Student: The target is a 3-keto-disaccharide hydrolase domain-containing protein from an Acidobacteriota bacterium.

Target sequence: MTISLLLLLATLPFSLWQNTPTTPVKGPLGIFEAASDVGKDLRPGTATYDAEKDEYRMTGGGANMWGNNDGFHFAYNRVSGDKLKLMARVRLFPSDGDPHRKAGLMIRESLEPDSPYVDAVIHADGLTSLQYRETKGGETREVKAQTPTKGPFRLILGRDGTRFTLWIESTDAKPTEAGSVEVKLPTSAYAGLVVCAHNAAKLEMAEFREVRMER

Starting minibinder: MKKEIKEVFEEVKKLSEKKPGRFLVYFQINGKWIALPFDRYNPENFDKDLEDRQESIEMLLEAQ

Folding the sequences together gives this model.
């Protein structure tokens, strides 16, 4: 068994720490520079990257990603600019957990639990949706997406200025627009992968393949 | 797993006693990178934090 340790020490407040990395796109966590829990009173999540398979796996806790007090695990990059596409094929592992447990893609203003954001998530009950919070401390809203009844599909979450669009891409088909929303997020934001258990006492797991980020 | 993860946590605890702060720790087990943030420094919580996170790491490494 091999253990290799990479340690980044910071004596500054968490918000200053989030501005540190300018390093190469692929590293220990693939294309993502960091991972952390958003929220409190949750079981701590973890993220892994398998470079041989180009595959991400994450566990995440948290009571909810709804309302204005989010709890989830987030693997992310800091991004700049008003154009971005984030893509992944997402699989939630089977469990006896909450049917609302979710995993997907997020673009978020801050790492605070009441931050504005837009995400594209699958749920264990079969729902796929765009979810968003327009203002800090505001409520969460949802646009439900139609998904293929059969076979795998990839989520594509795109930003163009204040417009955020979800596309669904099936094997052997062109992407289909599944929804869009208008949200005023700053050009400096966080973008990445999320997992939420919808139960503060549980960890749920998801797998992400075909992950890409394009500016 | 438990022993190897504990060794990583002991090194972080040792470093945090010299210079308290927030840590982002990357380590590799069986060719897989694991990323752990230590957002709230308190030396008394490291042993509890280790226990809370071992289940998560084992799930990730053992899942099919």

All structures and binding effects here are computed, not measured.

The first change is F27L, in the binder's first strand, where Phe27 rests against the target's Leu5. What happens?

Tutor: It is predicted to be neutral. Leucine keeps that contact, so a nonpolar side chain seems sufficient, aromatic or not. The starting design remains the baseline.

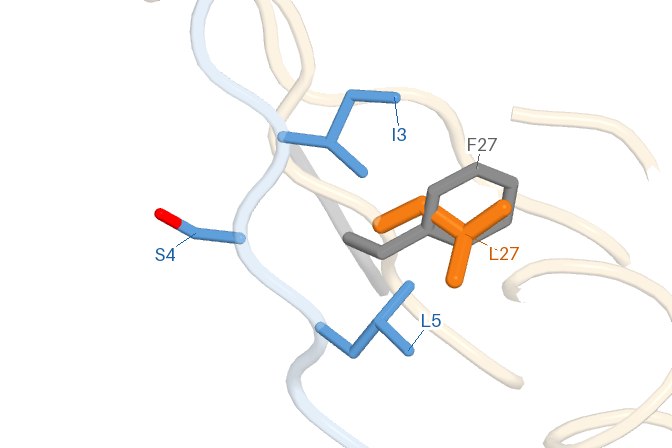
F27L beside the target's Ile3, Ser4 and Leu5, with the old side chain gray, the new one orange and target residues blue. Dashes in these pictures mark polar contacts in a single prediction; a bond that most other predictions lack is treated as absent in the text.

Student: What about L15M? Leu15, in the first helix, has no stable contact with the target.

Tutor: This variant scores level with the baseline and is not kept. Methionine reaches the target's Leu7, but that apparently adds little.

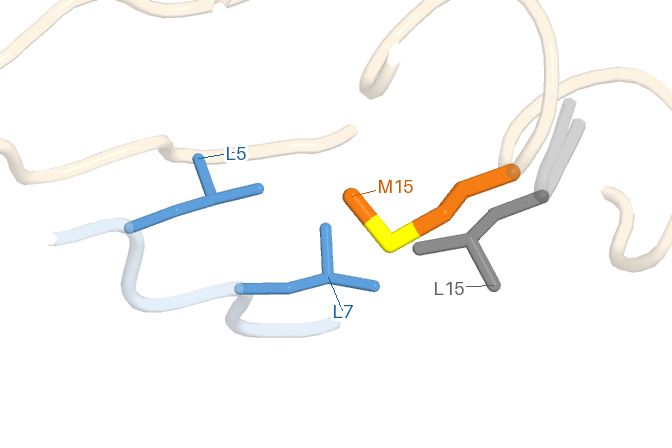
L15M with the target's Leu5 and Leu7.

Student: Val12, in the same helix, also lacks a lasting contact. How does V12I fare?

Tutor: It is predicted to boost binding and becomes the baseline. Ile12 only grazes the target's Leu7, but elsewhere the binder's Tyr26 meets target Leu8, its Met59 meets target Met205, and its Arg40 forms a salt bridge with target Asp37. The extra methyl group may act indirectly, by settling the binder's packing.

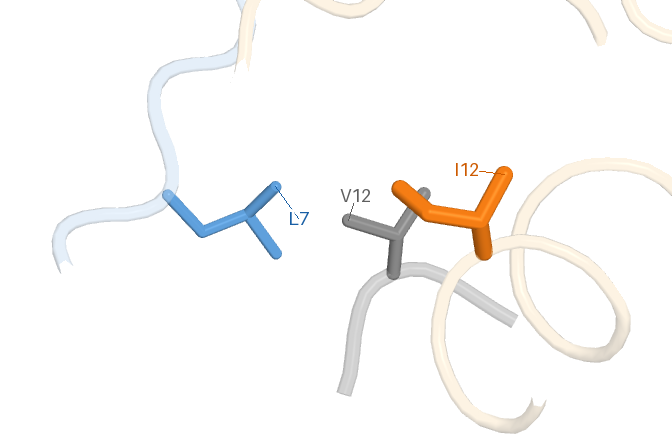
V12I near the target's Leu7.

Student: Next is A35S, in the second strand. Ala35 touches the target's Leu29 and shares a backbone hydrogen bond with its Ala47.

Tutor: That scores below the baseline, so alanine stays. Serine preserves both interactions, leaving no obvious local explanation. The losses lie elsewhere, including the new contacts of the binder's Tyr26 and Arg40.

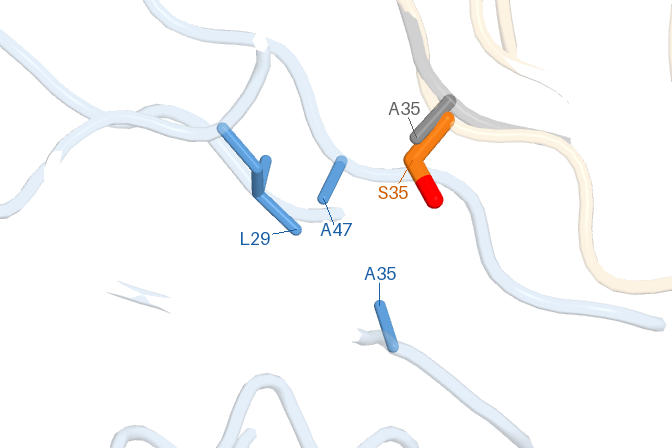
A35S among the target's Leu29, Ala35 and Ala47.

Student: Suppose A35S comes with W33T and R53Q. Trp33 lies against the target's Pro28 and pairs by backbone with its Tyr49. Arg53, in the second helix, touches target Pro44 and hydrogen-bonds to the Gly45 backbone.

Tutor: The combination is predicted to be deleterious and is dropped. No reliable binding arrangement emerges. Threonine offers far less surface than tryptophan, but the blame cannot be assigned from this variant.

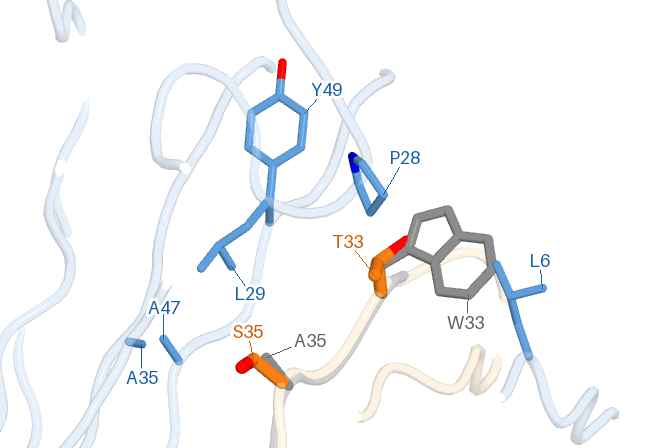
W33T and A35S with the target's Leu6, Pro28, Leu29, Ala35, Ala47 and Tyr49.

Student: And R53Q alone, at that contact with the target's Pro44 and Gly45?

Tutor: It too is predicted to diminish binding, again with uncertain placement. Arginine stays. Its length or charge may help this baseline hold to the target's loop, though there are no trustworthy new contacts to check.

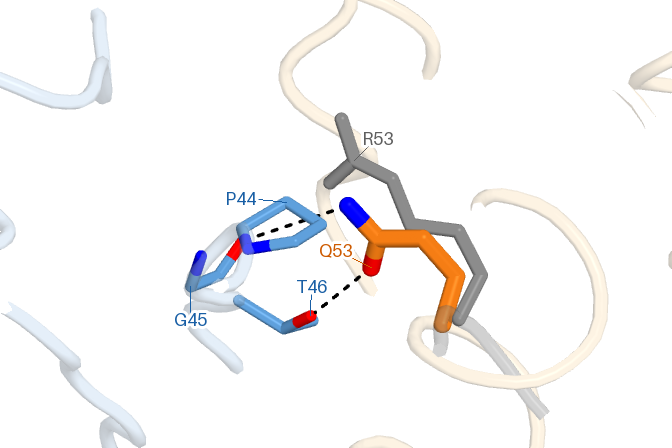
R53Q near the target's Pro44, Gly45 and Thr46.

Student: How about I34V? Ile34, in the second strand, leans on the target's Thr48.

Tutor: The prediction is essentially unchanged, and so is the baseline. Valine still reaches that threonine. Both side chains are beta-branched and suit a strand, which probably makes them interchangeable here.

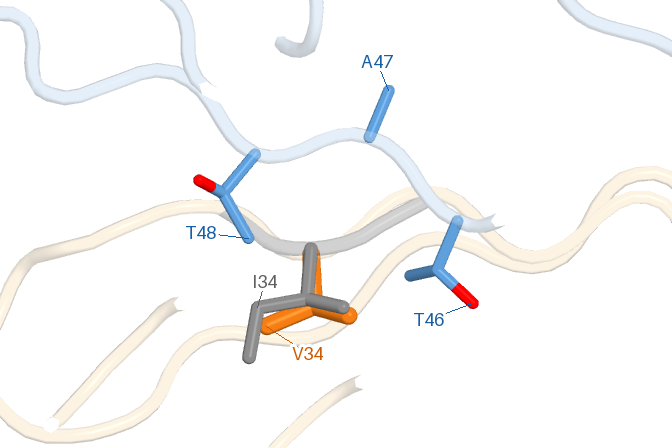
I34V beside the target's Thr46, Ala47 and Thr48.

Student: In this baseline, the binder's Leu15 brushes the target's Leu7. What does L15F do?

Tutor: It scores below the baseline and is discarded. Phenylalanine contacts the target's Leu7 and Leu9, so added contact is no guarantee of improvement. Since flexible methionine is tolerated, the rigid ring may fit awkwardly.

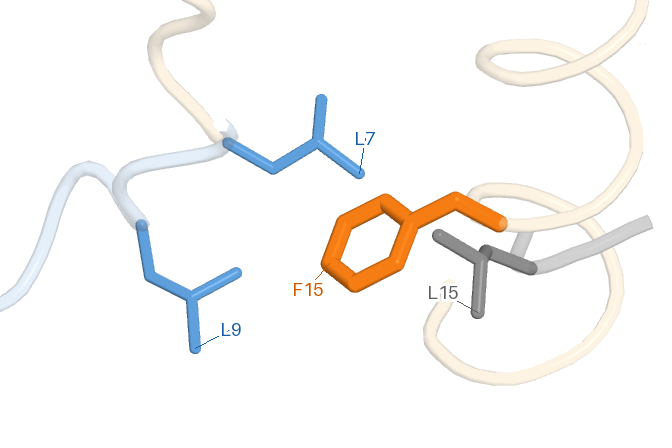
L15F with the target's Leu7 and Leu9, the old binder overlaid on the new pose.

Student: Now L24N, I34V and M59R together. Leu24, in the first strand, pairs by backbone with the target's Leu8 and touches its Ala34. Ile34 meets target Thr48. Met59, in the second helix, contacts target Thr59, Leu203 and Met205.

Tutor: This set is predicted to be beneficial, and all three changes enter the baseline. Asn24 still touches the target's Ala34 and hydrogen-bonds to its Ala35 backbone. Arg59 stays against target Met205 while bonding to the Leu203 backbone, and Val34 keeps its contact. Polar tips that find backbone partners could explain the gain. I34V is neutral alone, but neither of the others is isolated.

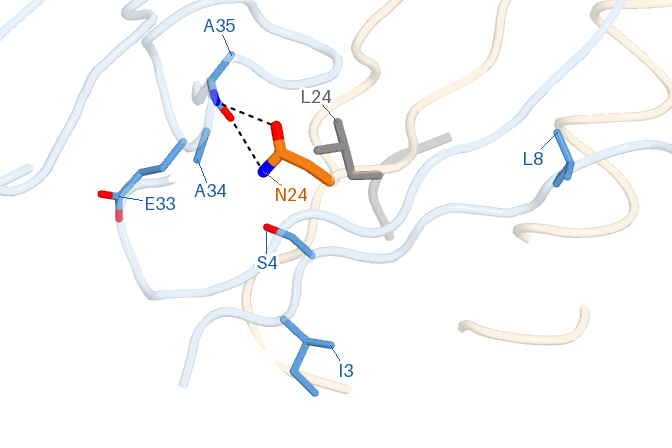
L24N with the target's Ile3, Ser4, Leu8, Glu33, Ala34 and Ala35.

Student: What of M1Q, E4S, I5K and L15H, in and just before the first helix? None of the old residues now touches the target consistently.

Tutor: The variant scores far below the baseline and is set aside. Gln1 skims the target's Leu5 and Leu6, His15 meets its Leu9, and Ser4 and Lys5 find no partner. The binder shifts, losing the salt bridge from its Asp52 to target Arg43. Replacing nonpolar residues with polar ones may disturb how this helix packs.

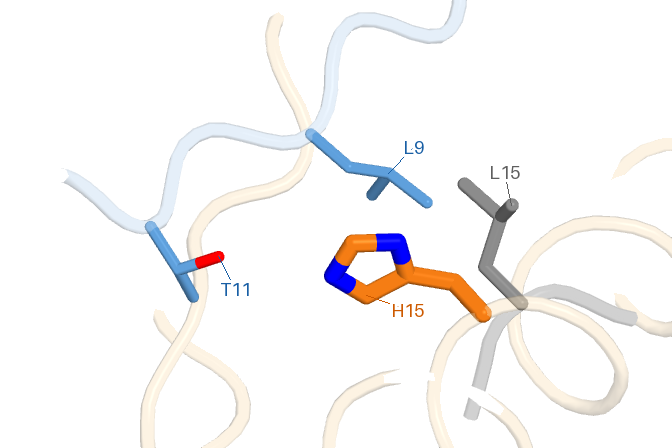
L15H with the target's Leu9 and Thr11, the old binder overlaid on the new pose.

Student: A35S comes up again on the current baseline, where Ala35 still contacts the target's Leu29 and Ala47.

Tutor: This time it is predicted to be neutral, and it is not adopted. Serine keeps both interactions and also nestles against that alanine. Its effect seems to depend on the surrounding sequence.

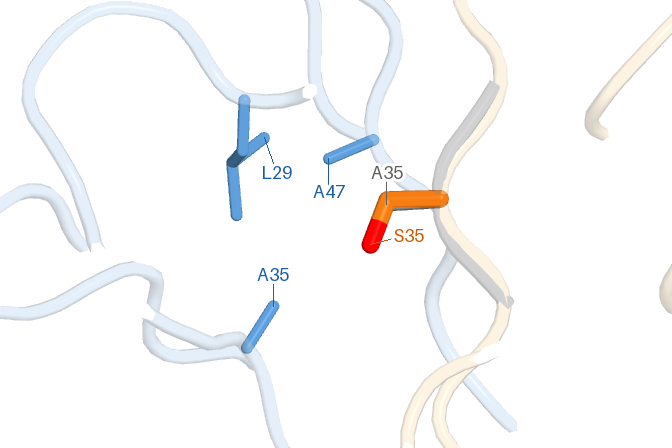
A35S beside the target's Leu29, Ala35 and Ala47.

Student: Then take F23G, A35S, D52E and I57V. Phe23, in the loop before the first strand, has no settled contact, and Ala35 is as before. In the second helix, Asp52 pairs with the target's Arg43 and touches its Pro44, while Ile57 grazes its Thr46.

Tutor: Together they are predicted to boost binding greatly, giving a new baseline. Gly23 lightly touches the target's Ala10 and Thr11. Ser35 holds target Ala47 but leaves Leu29. Glu52 keeps the salt bridge and also lies along that arginine, while Val57 behaves like its predecessor. The binder's Arg40 regains target Asp37 and bonds to the Leu42 backbone. Glycine's flexibility or glutamate's reach may help, but no single change can claim the credit.

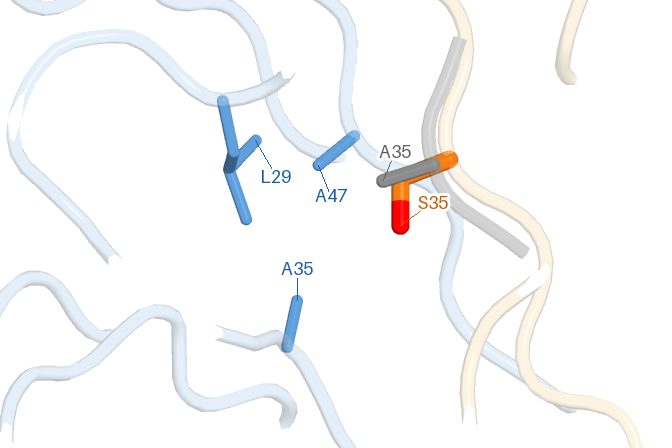
A35S, one of the combined changes, with the target's Leu29, Ala35 and Ala47.

Student: What follows from K19L, G21L and R53Q? In the loop after the first helix, Lys19 brushes the target's Leu9 and Thr11, and Gly21 has no regular partner. Arg53 rests on target Pro44.

Tutor: They are predicted to be strongly deleterious, so none is kept. Leu19 loses contact, and Leu21 only skims the target's Leu9. Gln53 touches target Pro44 and Thr46 and bonds to the Gly45 backbone, so glutamine can fit there. The binder's Arg22 stops resting on target Leu111, suggesting that the leucines may reshape their loop.

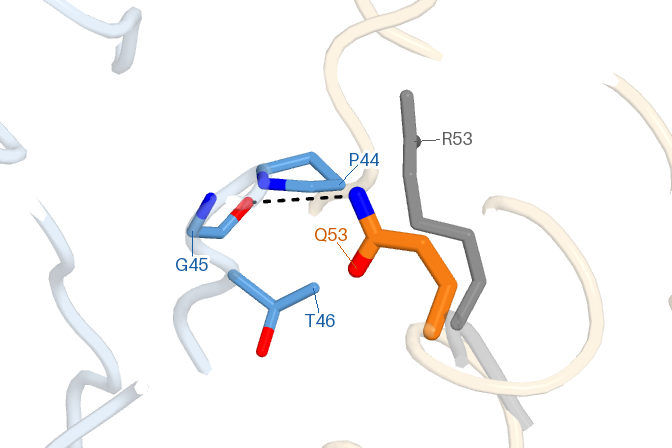
R53Q with the target's Pro44, Gly45 and Thr46.

Student: Consider Y26R, W33M, S35K and R53V. Tyr26 contacts the target's Leu8, Pro28 and Leu29, and bonds to the Leu8 and Glu33 backbones. Trp33 covers target Leu6, Leu8, Pro28 and Tyr49. Ser35 sits against target Ala47, and Arg53 against Pro44.

Tutor: This variant falls far below the baseline, with no dependable docking, and is dropped. It removes both aromatic rings from a nonpolar patch and brings in positive charges, one replacing a small residue. Any of these could be responsible.

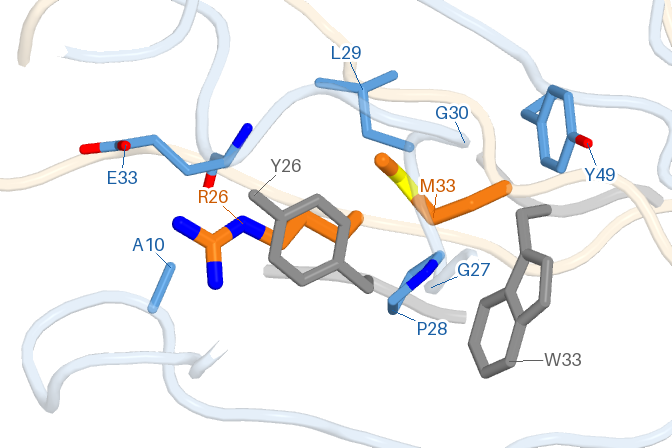
Y26R and W33M overlaid on the earlier pose, with the target's Ala10, Gly27, Pro28, Leu29, Gly30, Glu33 and Tyr49.

Student: And Q28S, I29L, S35D and L60I? Gln28 pairs by backbone with the target's Ser4, Ile29 touches its Ile3, and Ser35 meets its Ala47. Leu60, in the second helix, sits among target Thr46, Ala47, Thr48, Arg57, Met58, Thr59 and Met205.

Tutor: The set is predicted to diminish binding sharply and is not retained. The binder's position becomes uncertain. Aspartate may bury a charge, and isoleucine's branching may suit the helix and its pocket less well, but these are untested separately.

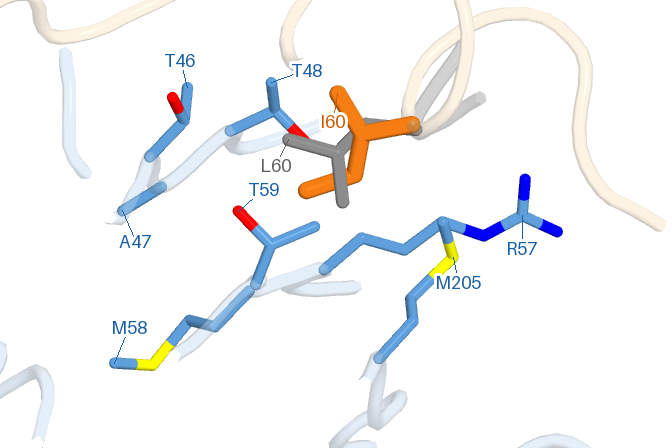
L60I among the target's Thr46, Ala47, Thr48, Arg57, Met58, Thr59 and Met205.

Student: What about R40V? This loop arginine forms a salt bridge with the target's Asp37, bonds to its Leu42 backbone and touches its Pro44.

Tutor: It scores far below the baseline, so arginine stays. Val40 makes no persistent contact. Short and uncharged, it can replace neither the salt bridge nor the hydrogen bond, which probably explains the drop.

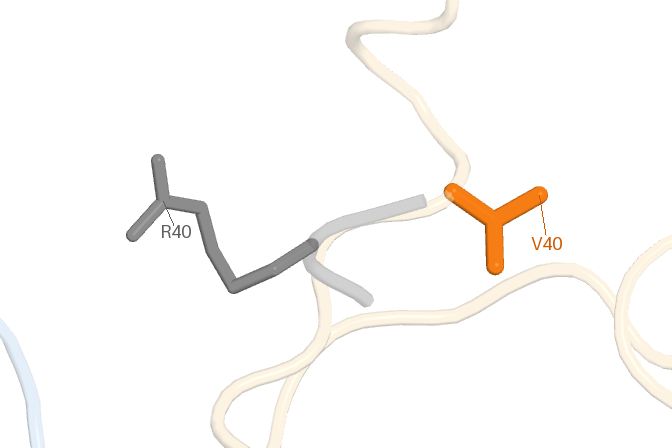
R40V, with the old binder overlaid on the new pose and no target residue close enough to draw.

Student: How do I5V, K19L and E58I fare? The helix residues Ile5 and Glu58 have no steady partners, and Lys19 grazes the target's Leu9 and Thr11.

Tutor: They are predicted to be highly deleterious, and the baseline stands. None of the new residues engages the target. As in the other K19L variant, the binder's Glu11 leaves target Leu7 and its Arg22 stops resting on Leu111. That makes K19L a suspect, without isolating it.

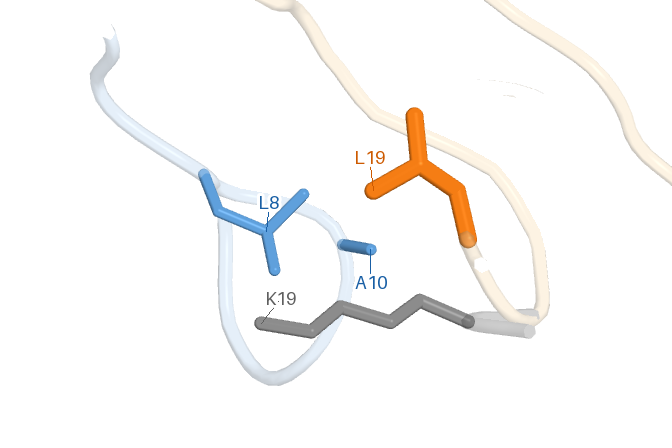
K19L near the target's Leu8 and Ala10, the old binder overlaid on the new pose.

Student: And R22K? Arg22, in the same loop, hydrogen-bonds to the target's Ser36 and the backbones of its Asp37 and Leu111, and lies against that leucine.

Tutor: It is predicted to diminish binding and is not kept. Lys22 holds none of those contacts. The charge is unchanged, so arginine's flat guanidinium group, able to bond in several directions, is probably what matters.

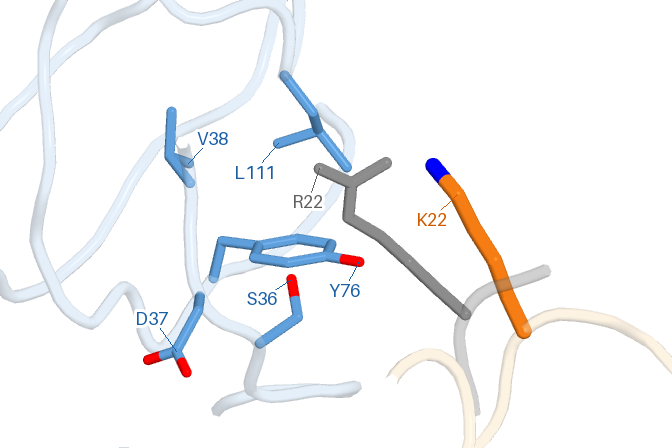
R22K with the target's Ser36, Asp37, Val38, Tyr76 and Leu111.

Student: Which design is best overall?

Tutor: The one carrying V12I, F23G, L24N, I34V, A35S, D52E, I57V and M59R. It scores far above the start, with a confidently predicted interface.

Final sequence: MKKEIKEVFEEIKKLSEKKPGRGNVYFQINGKWVSLPFDRYNPENFDKDLEERQESVERLLEAQ

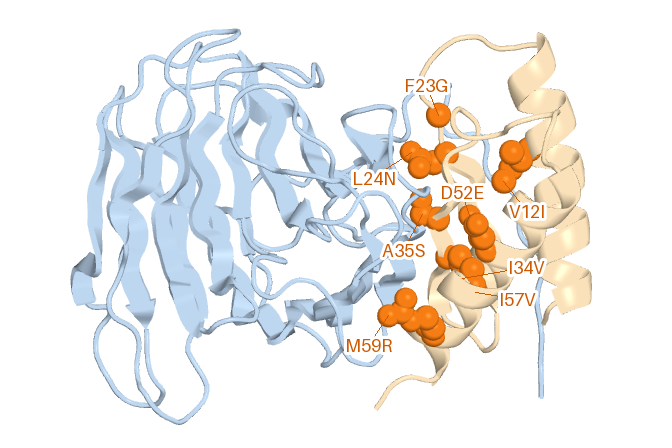
The final complex, target pale blue and binder pale orange, with side chains that differ from the start as orange spheres.

Student: So what does this target want from a binder?

Tutor: The predictions favor one strand paired with the target's Thr2 to Ala10 stretch, and another paired with its Ala47 and Tyr49. The binder's Tyr26 and Trp33 cover the nonpolar patch around target Leu8 and Pro28, and its Leu60 fills the site by Thr48 and Met205, although these are only ever changed in groups.

The clearest side-chain preferences are arginine at binder positions 22 and 40, addressing the target around Asp37, and isoleucine at 12. The best design also has Glu52 facing target Arg43, Arg53 on target Pro44, and Asn24 and Arg59 bonding to target backbone. Binder position 27 accepts phenylalanine or leucine, 34 takes isoleucine or valine, and 35 seems best kept small and uncharged.

The predictions argue against replacing the key arginines or putting phenylalanine at binder position 15. More tentatively, they disfavor removing the central aromatics, making the first helix more polar, or placing leucine at 19.